Side-chain substitutions in a nanobody against a cyanobacterial nucleotidyl transferase domain

Our target was a polymerase nucleotidyl transferase domain-containing protein from Cyanophyceae, or possibly one domain of it: MGCSTAIRTIQDLQERRDELLAIFAKHGAHSVRIFGSVARGEATDKSDIDFLIDYDRNCTSAWFPGGLINDLESFLNSKVDITTVRGLSPLIAENVFQEAIEL

The starting binder was a nanobody of 122 residues: QVQLQESGGGLVQAGGSLRLSCTTSGFTDSIDYISWFRQAPGEEREFVGAINWKGTKTYYADSVKGRFTISRDNAKNTFYLQMNSLKTEDTAVYYCAALDKSRPYGYKYDYWGQGTQVTVSS

Here is the predicted structure of the unmutated complex.
Amino acid sequence: MGCSTAIRTIQDLQERRDELLAIFAKHGAHSVRIFGSVARGEATDKSDIDFLIDYDRNCTSAWFPGGLINDLESFLNSKVDITTVRGLSPLIAENVFQEAIEL
Amino acid sequence: QVQLQESGGGLVQAGGSLRLSCTTSGFTDSIDYISWFRQAPGEEREFVGAINWKGTKTYYADSVKGRFTISRDNAKNTFYLQMNSLKTEDTAVYYCAALDKSRPYGYKYDYWGQGTQVTVSS
């Protein structure tokens, strides 16, 4: 793909929803939500795209989540950060869940 | 903008101890918490513990409670993770990260170090 247009909005991501969900599923991830600056409508072309996910440990590889991040960054041409429900800091969890938007 | 740098990682035998450092620099006025995370290959990045900027409150994940201690150097912008009674499952890259209190709706860890490898051998 290699499109140079920066991802800045939820709509930018949702236009590619099926393709994105296929990438997540390839890596055993599901229940994909967006949080952070994109979810809040504050993203710039330099912003990371923050995903909150669940995953099935039986369906992941030893390179998880590095492989997922690589595929997403290649597809979206943007920096991506992956946060899992299990790994989420208790200091921010309530706020993350409140702002998170399902993909 | 805040810069974070971890140091002190290395190889240690099970049952041993290791102390990691997180040095903060740049504009730190808005930092609420310094947190430690770790990530082993094929695993999710997981919360280890946190300390507020003043050094008066700490939080720990259950898996490390009683073995790890987070502290701050009172005279410096350096935070420590003291790891005792290390186990092979503690093997991971350890990251420090900063929570910024200036955000109106919620917190996100905006600042991350590059990570330092800790390897615990049996």

Residues are numbered sequentially along each chain, not by an antibody scheme. Every structure and every verdict on binding came from a computed prediction, not a measurement.

Let's begin with the site, which centred on a largely nonpolar target loop: Ser89, Pro90, Leu91 and Ile92. Around it the nanobody placed Tyr33 from CDR1, Tyr59 from CDR2, Leu99, Tyr107 and Tyr109 from CDR3, and the framework residues Phe37 and Phe47. Charged patches lay nearby, where the target's Arg57 and Arg86 paired with the binder's Glu43 and Glu44, and the target's Asp81 and Asp50 with the binder's Arg45 and Lys108. Each candidate was made from the best design so far, the parent, and compared with it. All substitutions were in the binder.

1. Arg103Gln/Gly106Tyr/Tyr109Met, all in CDR3, was predicted to diminish binding. In the parent, Arg103 sat near the like charge of target Arg40, Gly106 grazed target Asn95, and Tyr109 hydrogen-bonded to target Ser89 while lying against it and Ile92. The candidate could not be placed reliably, so any benefit from removing the charge could not be separated from the other changes.

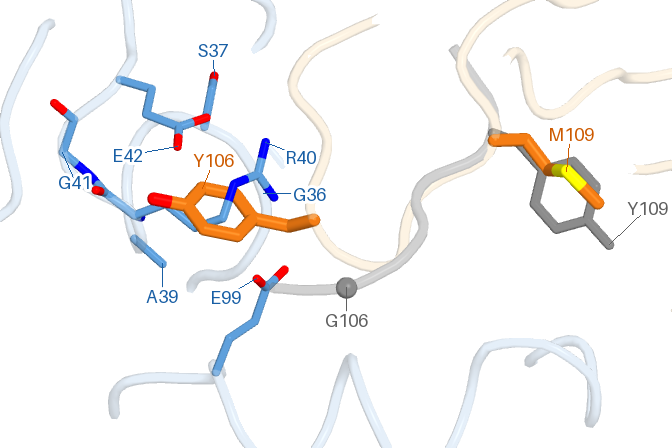
Gly106Tyr and Tyr109Met are overlaid on the parent's pose near target Gly36, Arg40 and Glu99, with old side chains gray, new ones orange and target residues blue. Dashes in these pictures mark polar contacts in a single prediction; the text goes by what most predictions agree on, which may be fewer bonds.

2. Tyr109Lys was expected to hurt. It exchanged the ring that met target Ser89 and Ile92 for a flexible, charged chain. No dependable pose emerged, but lysine was plausibly a poor partner for this uncharged stretch.

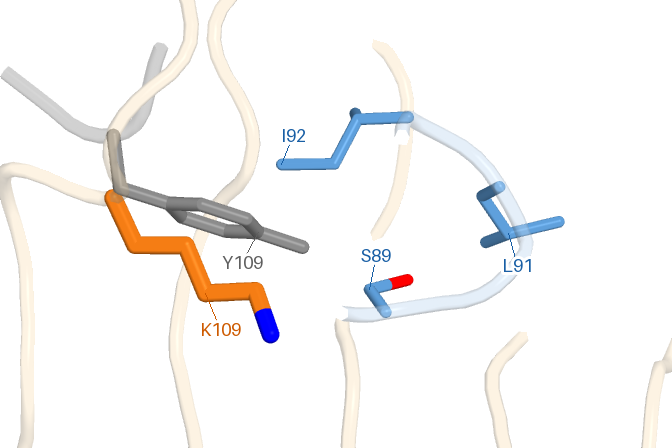
Tyr109Lys is shown beside target Ser89, Leu91 and Ile92.

3. With Tyr109Phe, predicted binding diminished, and the starting design remained the parent. Phenylalanine kept the ring and lacked only the hydroxyl. That suggested the hydrogen bond to target Ser89 mattered, although the candidate's placement was too uncertain to confirm it.

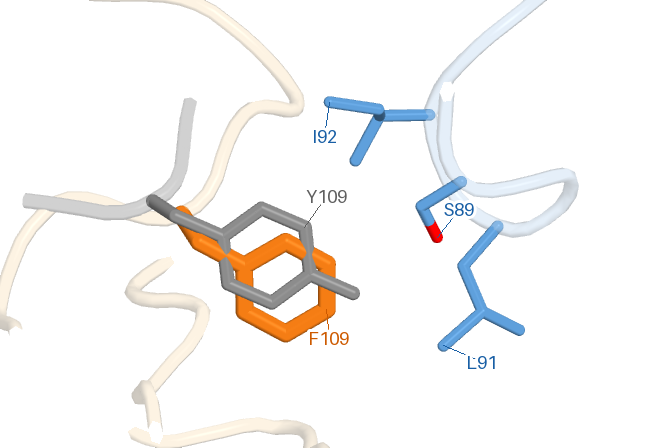
Tyr109Phe is laid onto the parent's pose at target Ser89, Leu91 and Ile92.

4. Asp29Phe/Tyr33Trp/Gly106Pro was predicted to boost binding and became the parent. In CDR1, position 29 had no consistent target contact before or after, while Trp33 lay against target Leu91 as tyrosine had. In CDR3, Pro106 made a backbone hydrogen bond to target Asn95, which glycine had only brushed, and the neighbouring Tyr107 gained packing against target Phe35, Gly36 and Arg40. Proline may have steadied the loop, and the larger ring may have covered the leucine better, but no single substitution could take the credit.

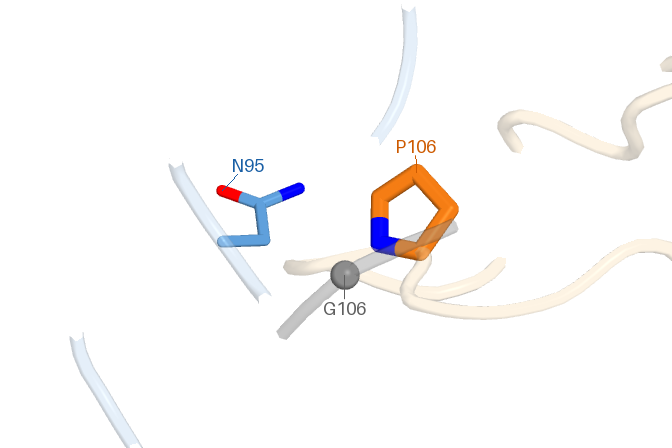
Gly106Pro appears beside target Asn95, with the earlier binder laid onto the candidate's pose.

5. Leu99Thr, in CDR3, was expected to hurt badly. Leucine had nestled against target Leu91 and Ile92, and the threonine candidate had no trustworthy pose. A shorter, partly polar side chain probably could not maintain that hydrophobic cluster.

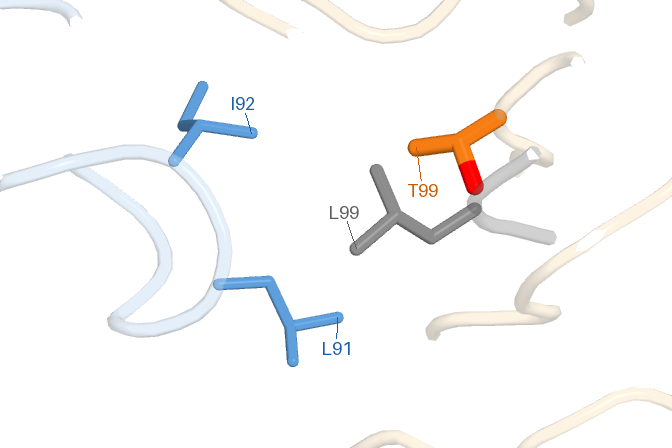
Leu99Thr is drawn with target Leu91 and Ile92.

6. For Ala50Trp, in CDR2, the prediction was sharply diminished binding. Alanine had only just reached target Leu91, but a light contact need not mean spare room. Tryptophan may have crowded the target loop, though there was no reliable pose to show it.

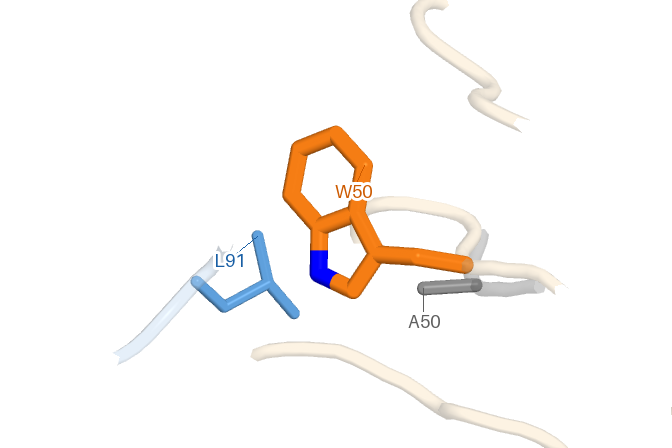
Ala50Trp is superimposed on the parent's pose next to target Leu91.

7. Tyr59Val, in CDR2, was expected to help, and it was carried forward. Tyrosine had rested on target Leu91, whereas valine merely skimmed target Pro90. The contacts alone did not explain the gain. Perhaps the smaller side chain let the target loop settle more comfortably.

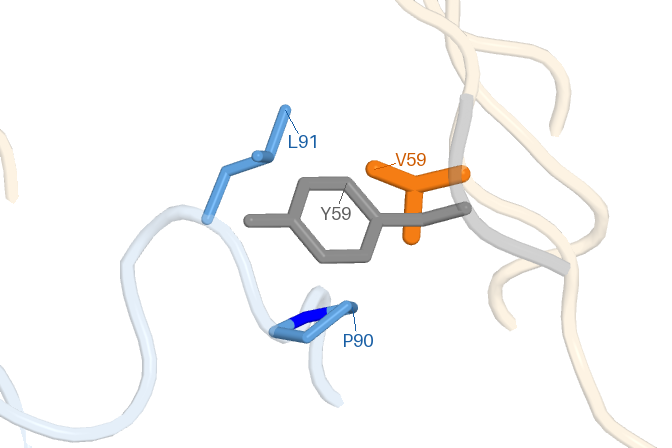
Tyr59Val is seen alongside target Pro90 and Leu91.

8. Leu99Asp was predicted to diminish binding greatly. The parent's packing against target Leu91 and Ile92 gave way to an uncertain pose. Burying a carboxylate among nonpolar side chains is costly, and as with threonine, the loss of leucine's hydrophobic bulk probably mattered too.

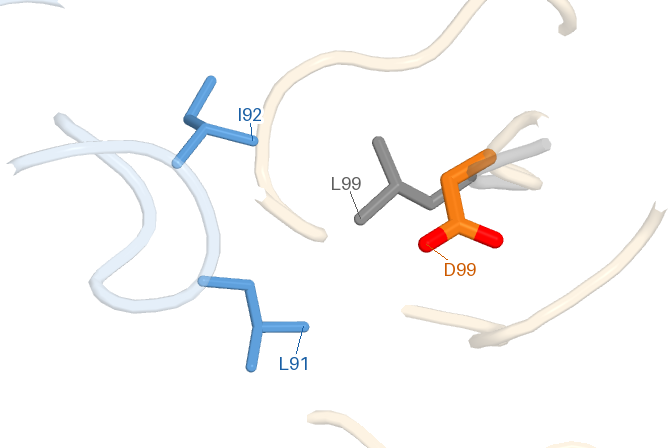
Leu99Asp is placed on the parent's pose by target Leu91 and Ile92.

9. Tyr107Val, in CDR3, was predicted to boost binding greatly, giving a new parent. Tyrosine had lain across target Phe35, Gly36 and Arg40. Valine kept the contact with target Phe35 and otherwise met Asn95, Val96 and Glu99 on a target helix. Next door, the binder's Lys108 gained packing against target Asp50. The compact, branched side chain seemed to fit against the helix in a way the long ring had not, perhaps seating this part of CDR3 more closely.

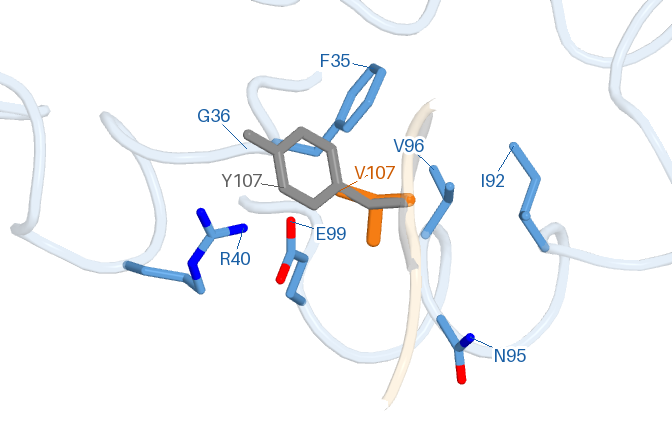
Tyr107Val is shown among target Phe35, Gly36, Arg40, Ile92, Asn95, Val96 and Glu99.

10. Leu99Val/Tyr105Arg/Lys108Ser, all in CDR3, was expected to hurt severely. In the parent, Leu99 pressed on target Leu91 and Ile92, Tyr105 grazed target Asn95, and Lys108 formed salt bridges with target Asp48, Asp50 and Asp81. The candidate found no convincing pose. Shortening the leucine and removing the charge that faced the acidic patch were both plausible causes, but neither was isolated.

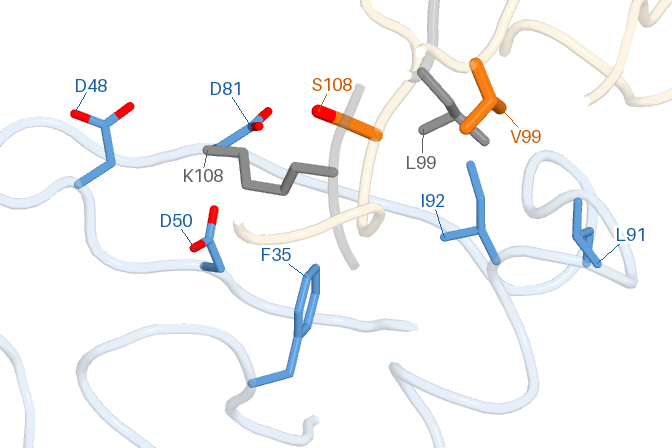
Lys108Ser and Leu99Val appear with target Phe35, Asp48, Asp50, Asp81, Leu91 and Ile92.

11. Trp33Tyr/Val59Tyr/Lys101Leu diminished predicted binding. The restored Tyr33 still met target Leu91, and the restored Tyr59 lay against target Pro90 and Leu91, making more contact than valine had. Position 101, in CDR3, had no lasting contact either way, while the binder's Pro106 lost its packing against target Ile92. The result agreed with the earlier gains involving positions 33 and 59, though the cost could not be assigned to one substitution.

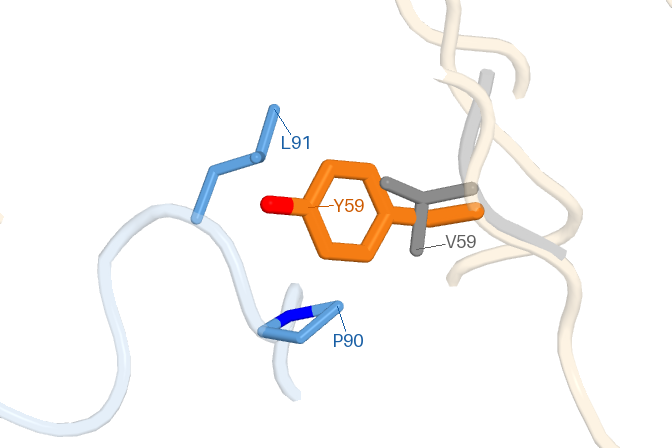
Val59Tyr is drawn next to target Pro90 and Leu91.

12. Tyr109Trp was expected to hurt a great deal. Tryptophan still lay against target Ser89, but it lost the hydrogen bond and met target Leu91 instead of Ile92. The binder's Phe37 also lost its packing with target Ser89, and the binder's Leu99 with target Leu91. The bigger ring apparently disturbed its neighbours as well as giving up a polar contact.

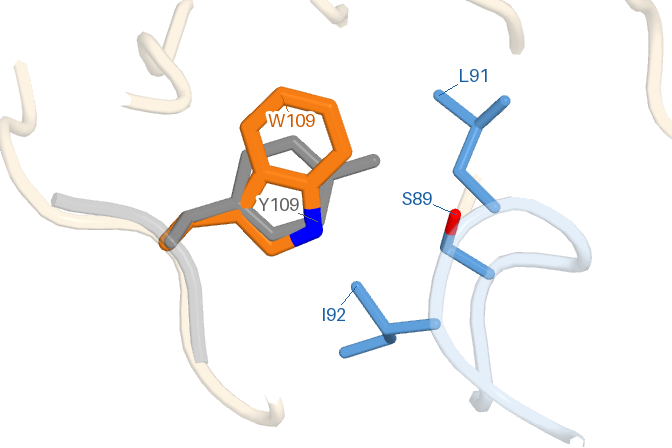
Tyr109Trp is pictured with target Ser89, Leu91 and Ile92.

13. With Tyr109Arg, binding was predicted to diminish steeply, and no pose could be trusted. Arginine can donate hydrogen bonds, but its long, charged chain was presumably no replacement for tyrosine's fit against target Ser89 and Ile92.

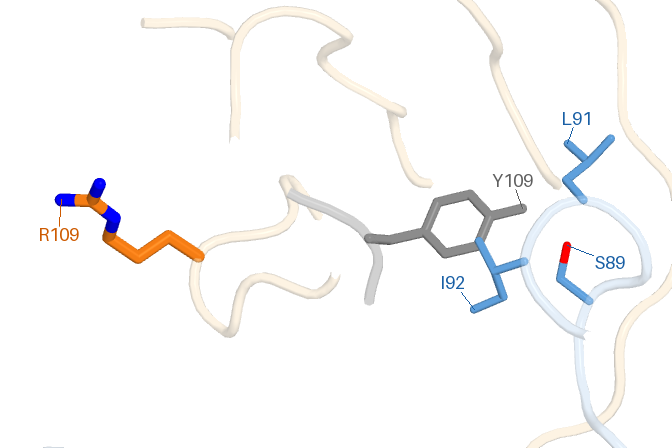
Tyr109Arg is overlaid on the parent's pose near target Ser89, Leu91 and Ile92.

14. Trp33Met, in CDR1, was expected to hurt. Both side chains lay against target Leu91, so no lost partner accounted for the difference. A broad, rigid ring may simply have covered that leucine better than a flexible chain did.

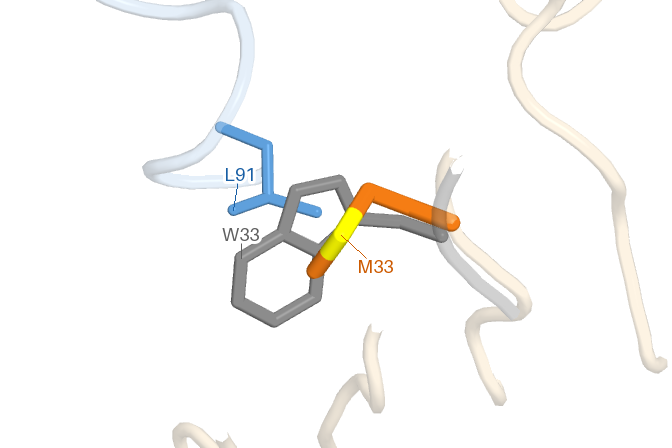
Trp33Met is shown at target Leu91.

15. Trp33Leu was predicted to diminish binding. Leucine kept the contact with target Leu91, but the binder's Leu99 lost its own packing there, and the binder's Pro106 lost its packing with target Ile92. Together with methionine, this suggested that hydrophobicity alone was not enough at position 33, and that tryptophan's size and shape counted.

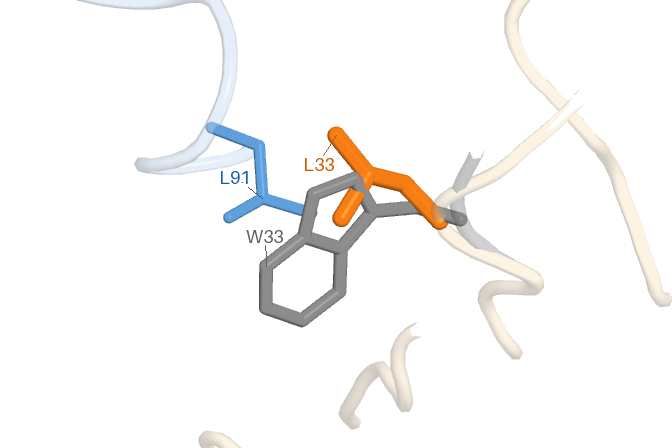
Trp33Leu appears beside target Leu91.

16. For Tyr105Glu, in CDR3, the expectation was that it would hurt. Glutamate rested against target Asn95, which tyrosine had hardly reached, so the contacts offered no clear reason. One possibility was the cost of bringing a charge to the interface without a salt bridge.

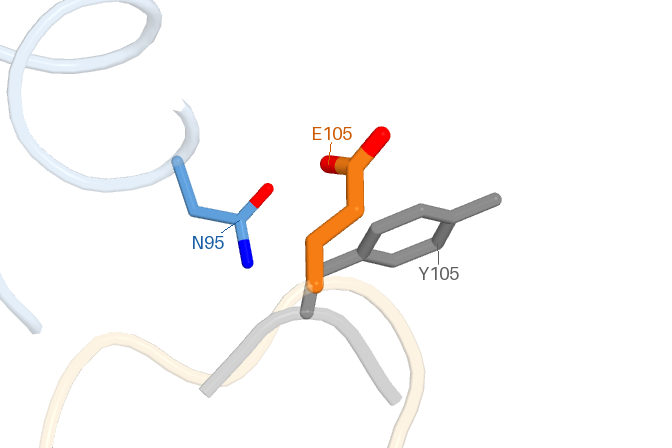
Tyr105Glu is drawn with target Asn95.

17. Ser35Arg, in CDR1, was predicted to diminish binding heavily. Serine had made only glancing contact with target Leu91, and the candidate could not be positioned with confidence. As at binder position 50, a large residue probably had no room beside that leucine, and this one also carried a charge.

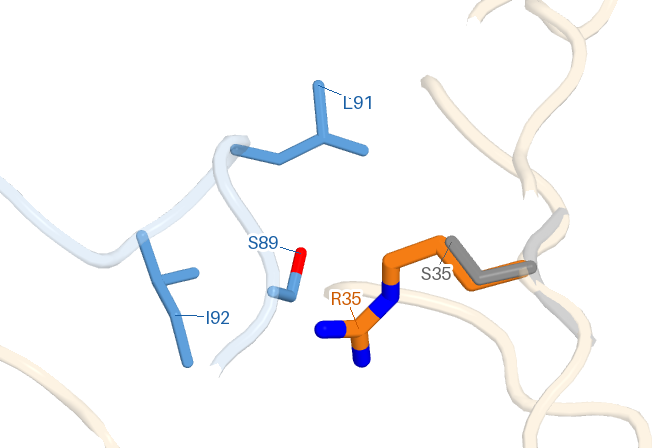
Ser35Arg is laid onto the parent's pose by target Ser89, Leu91 and Ile92.

18. Tyr109Asn was expected to hurt greatly. Asparagine scarcely reached target Ser89 and Ile92, the hydrogen bond was gone, and the pose moved. Backbone hydrogen bonds from binder Glu43 to target Phe64 and from binder Phe47 to target Gly87 were lost, as was the packing of binder Leu99 against target Leu91. A polar group without the ring's reach seemed unable to hold the wider interface in place.

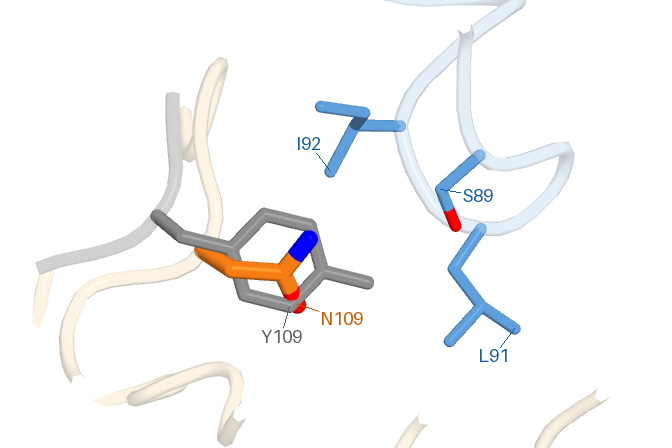
Tyr109Asn is seen with target Ser89, Leu91 and Ile92.

19. Tyr109Val sharply diminished predicted binding and left no reliable pose. Valine offered neither the ring nor the hydroxyl that tyrosine had presented to target Ser89 and Ile92. Every replacement tried here lacked that combination, which was the likeliest reason tyrosine was preferred.

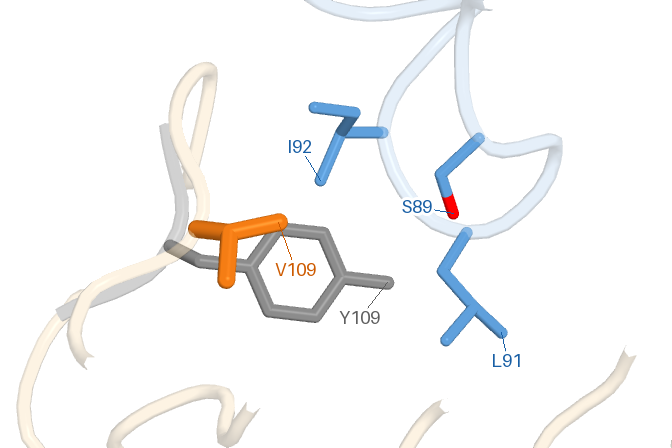
Tyr109Val is shown next to target Ser89, Leu91 and Ile92.

The best design overall was candidate 9, which carried Asp29Phe/Tyr33Trp/Tyr59Val/Gly106Pro/Tyr107Val. It was predicted to bind far better than the starting nanobody, with moderate confidence in its modelled interface.

Here is its sequence: QVQLQESGGGLVQAGGSLRLSCTTSGFTFSIDWISWFRQAPGEEREFVGAINWKGTKTVYADSVKGRFTISRDNAKNTFYLQMNSLKTEDTAVYYCAALDKSRPYPVKYDYWGQGTQVTVSS

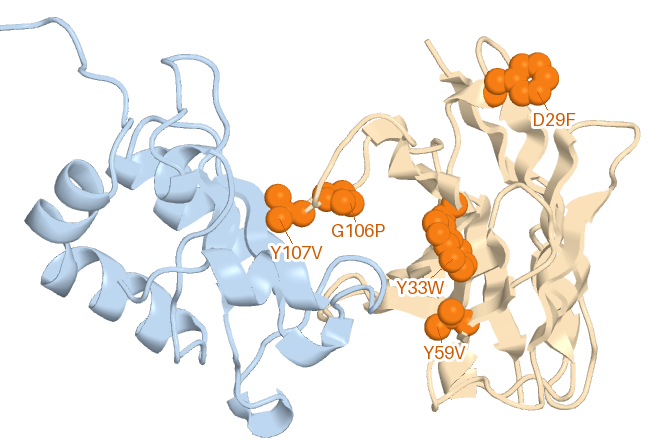
The whole final complex is shown with the target pale blue, the binder pale orange and the side chains that differ from the start as orange spheres.

So what did this target want from a binder? Above all, the predictions favored a close fit around its loop from Ser89 to Ile92. On the binder, that meant tyrosine at 109 for both packing and a hydrogen bond, leucine at 99 for hydrophobic bulk, and tryptophan at 33 in preference to methionine or leucine. The binder's Phe37 and Phe47 completed that surface, while its Gly42, Glu43 and Glu44 made polar contacts with target Ala62, Arg57, Phe64 and Tyr55. Those framework positions were never varied.

Beside that core, the predictions favored valine over tyrosine at binder position 59 and especially at 107, where it fitted against target Phe35 and the helix bearing Asn95. The best design also held Pro106 against target Ile92 and Asn95, and a positive Lys108 facing target Asp48, Asp50 and Asp81, although neither binder residue was tested alone.

The things to avoid in the binder, by these predictions, were any of the tested replacements for Tyr109, short polar or acidic residues at 99, glutamate at 105, and bulky side chains in place of Ser35 or Ala50, where small residues appeared to leave room for the target's Leu91.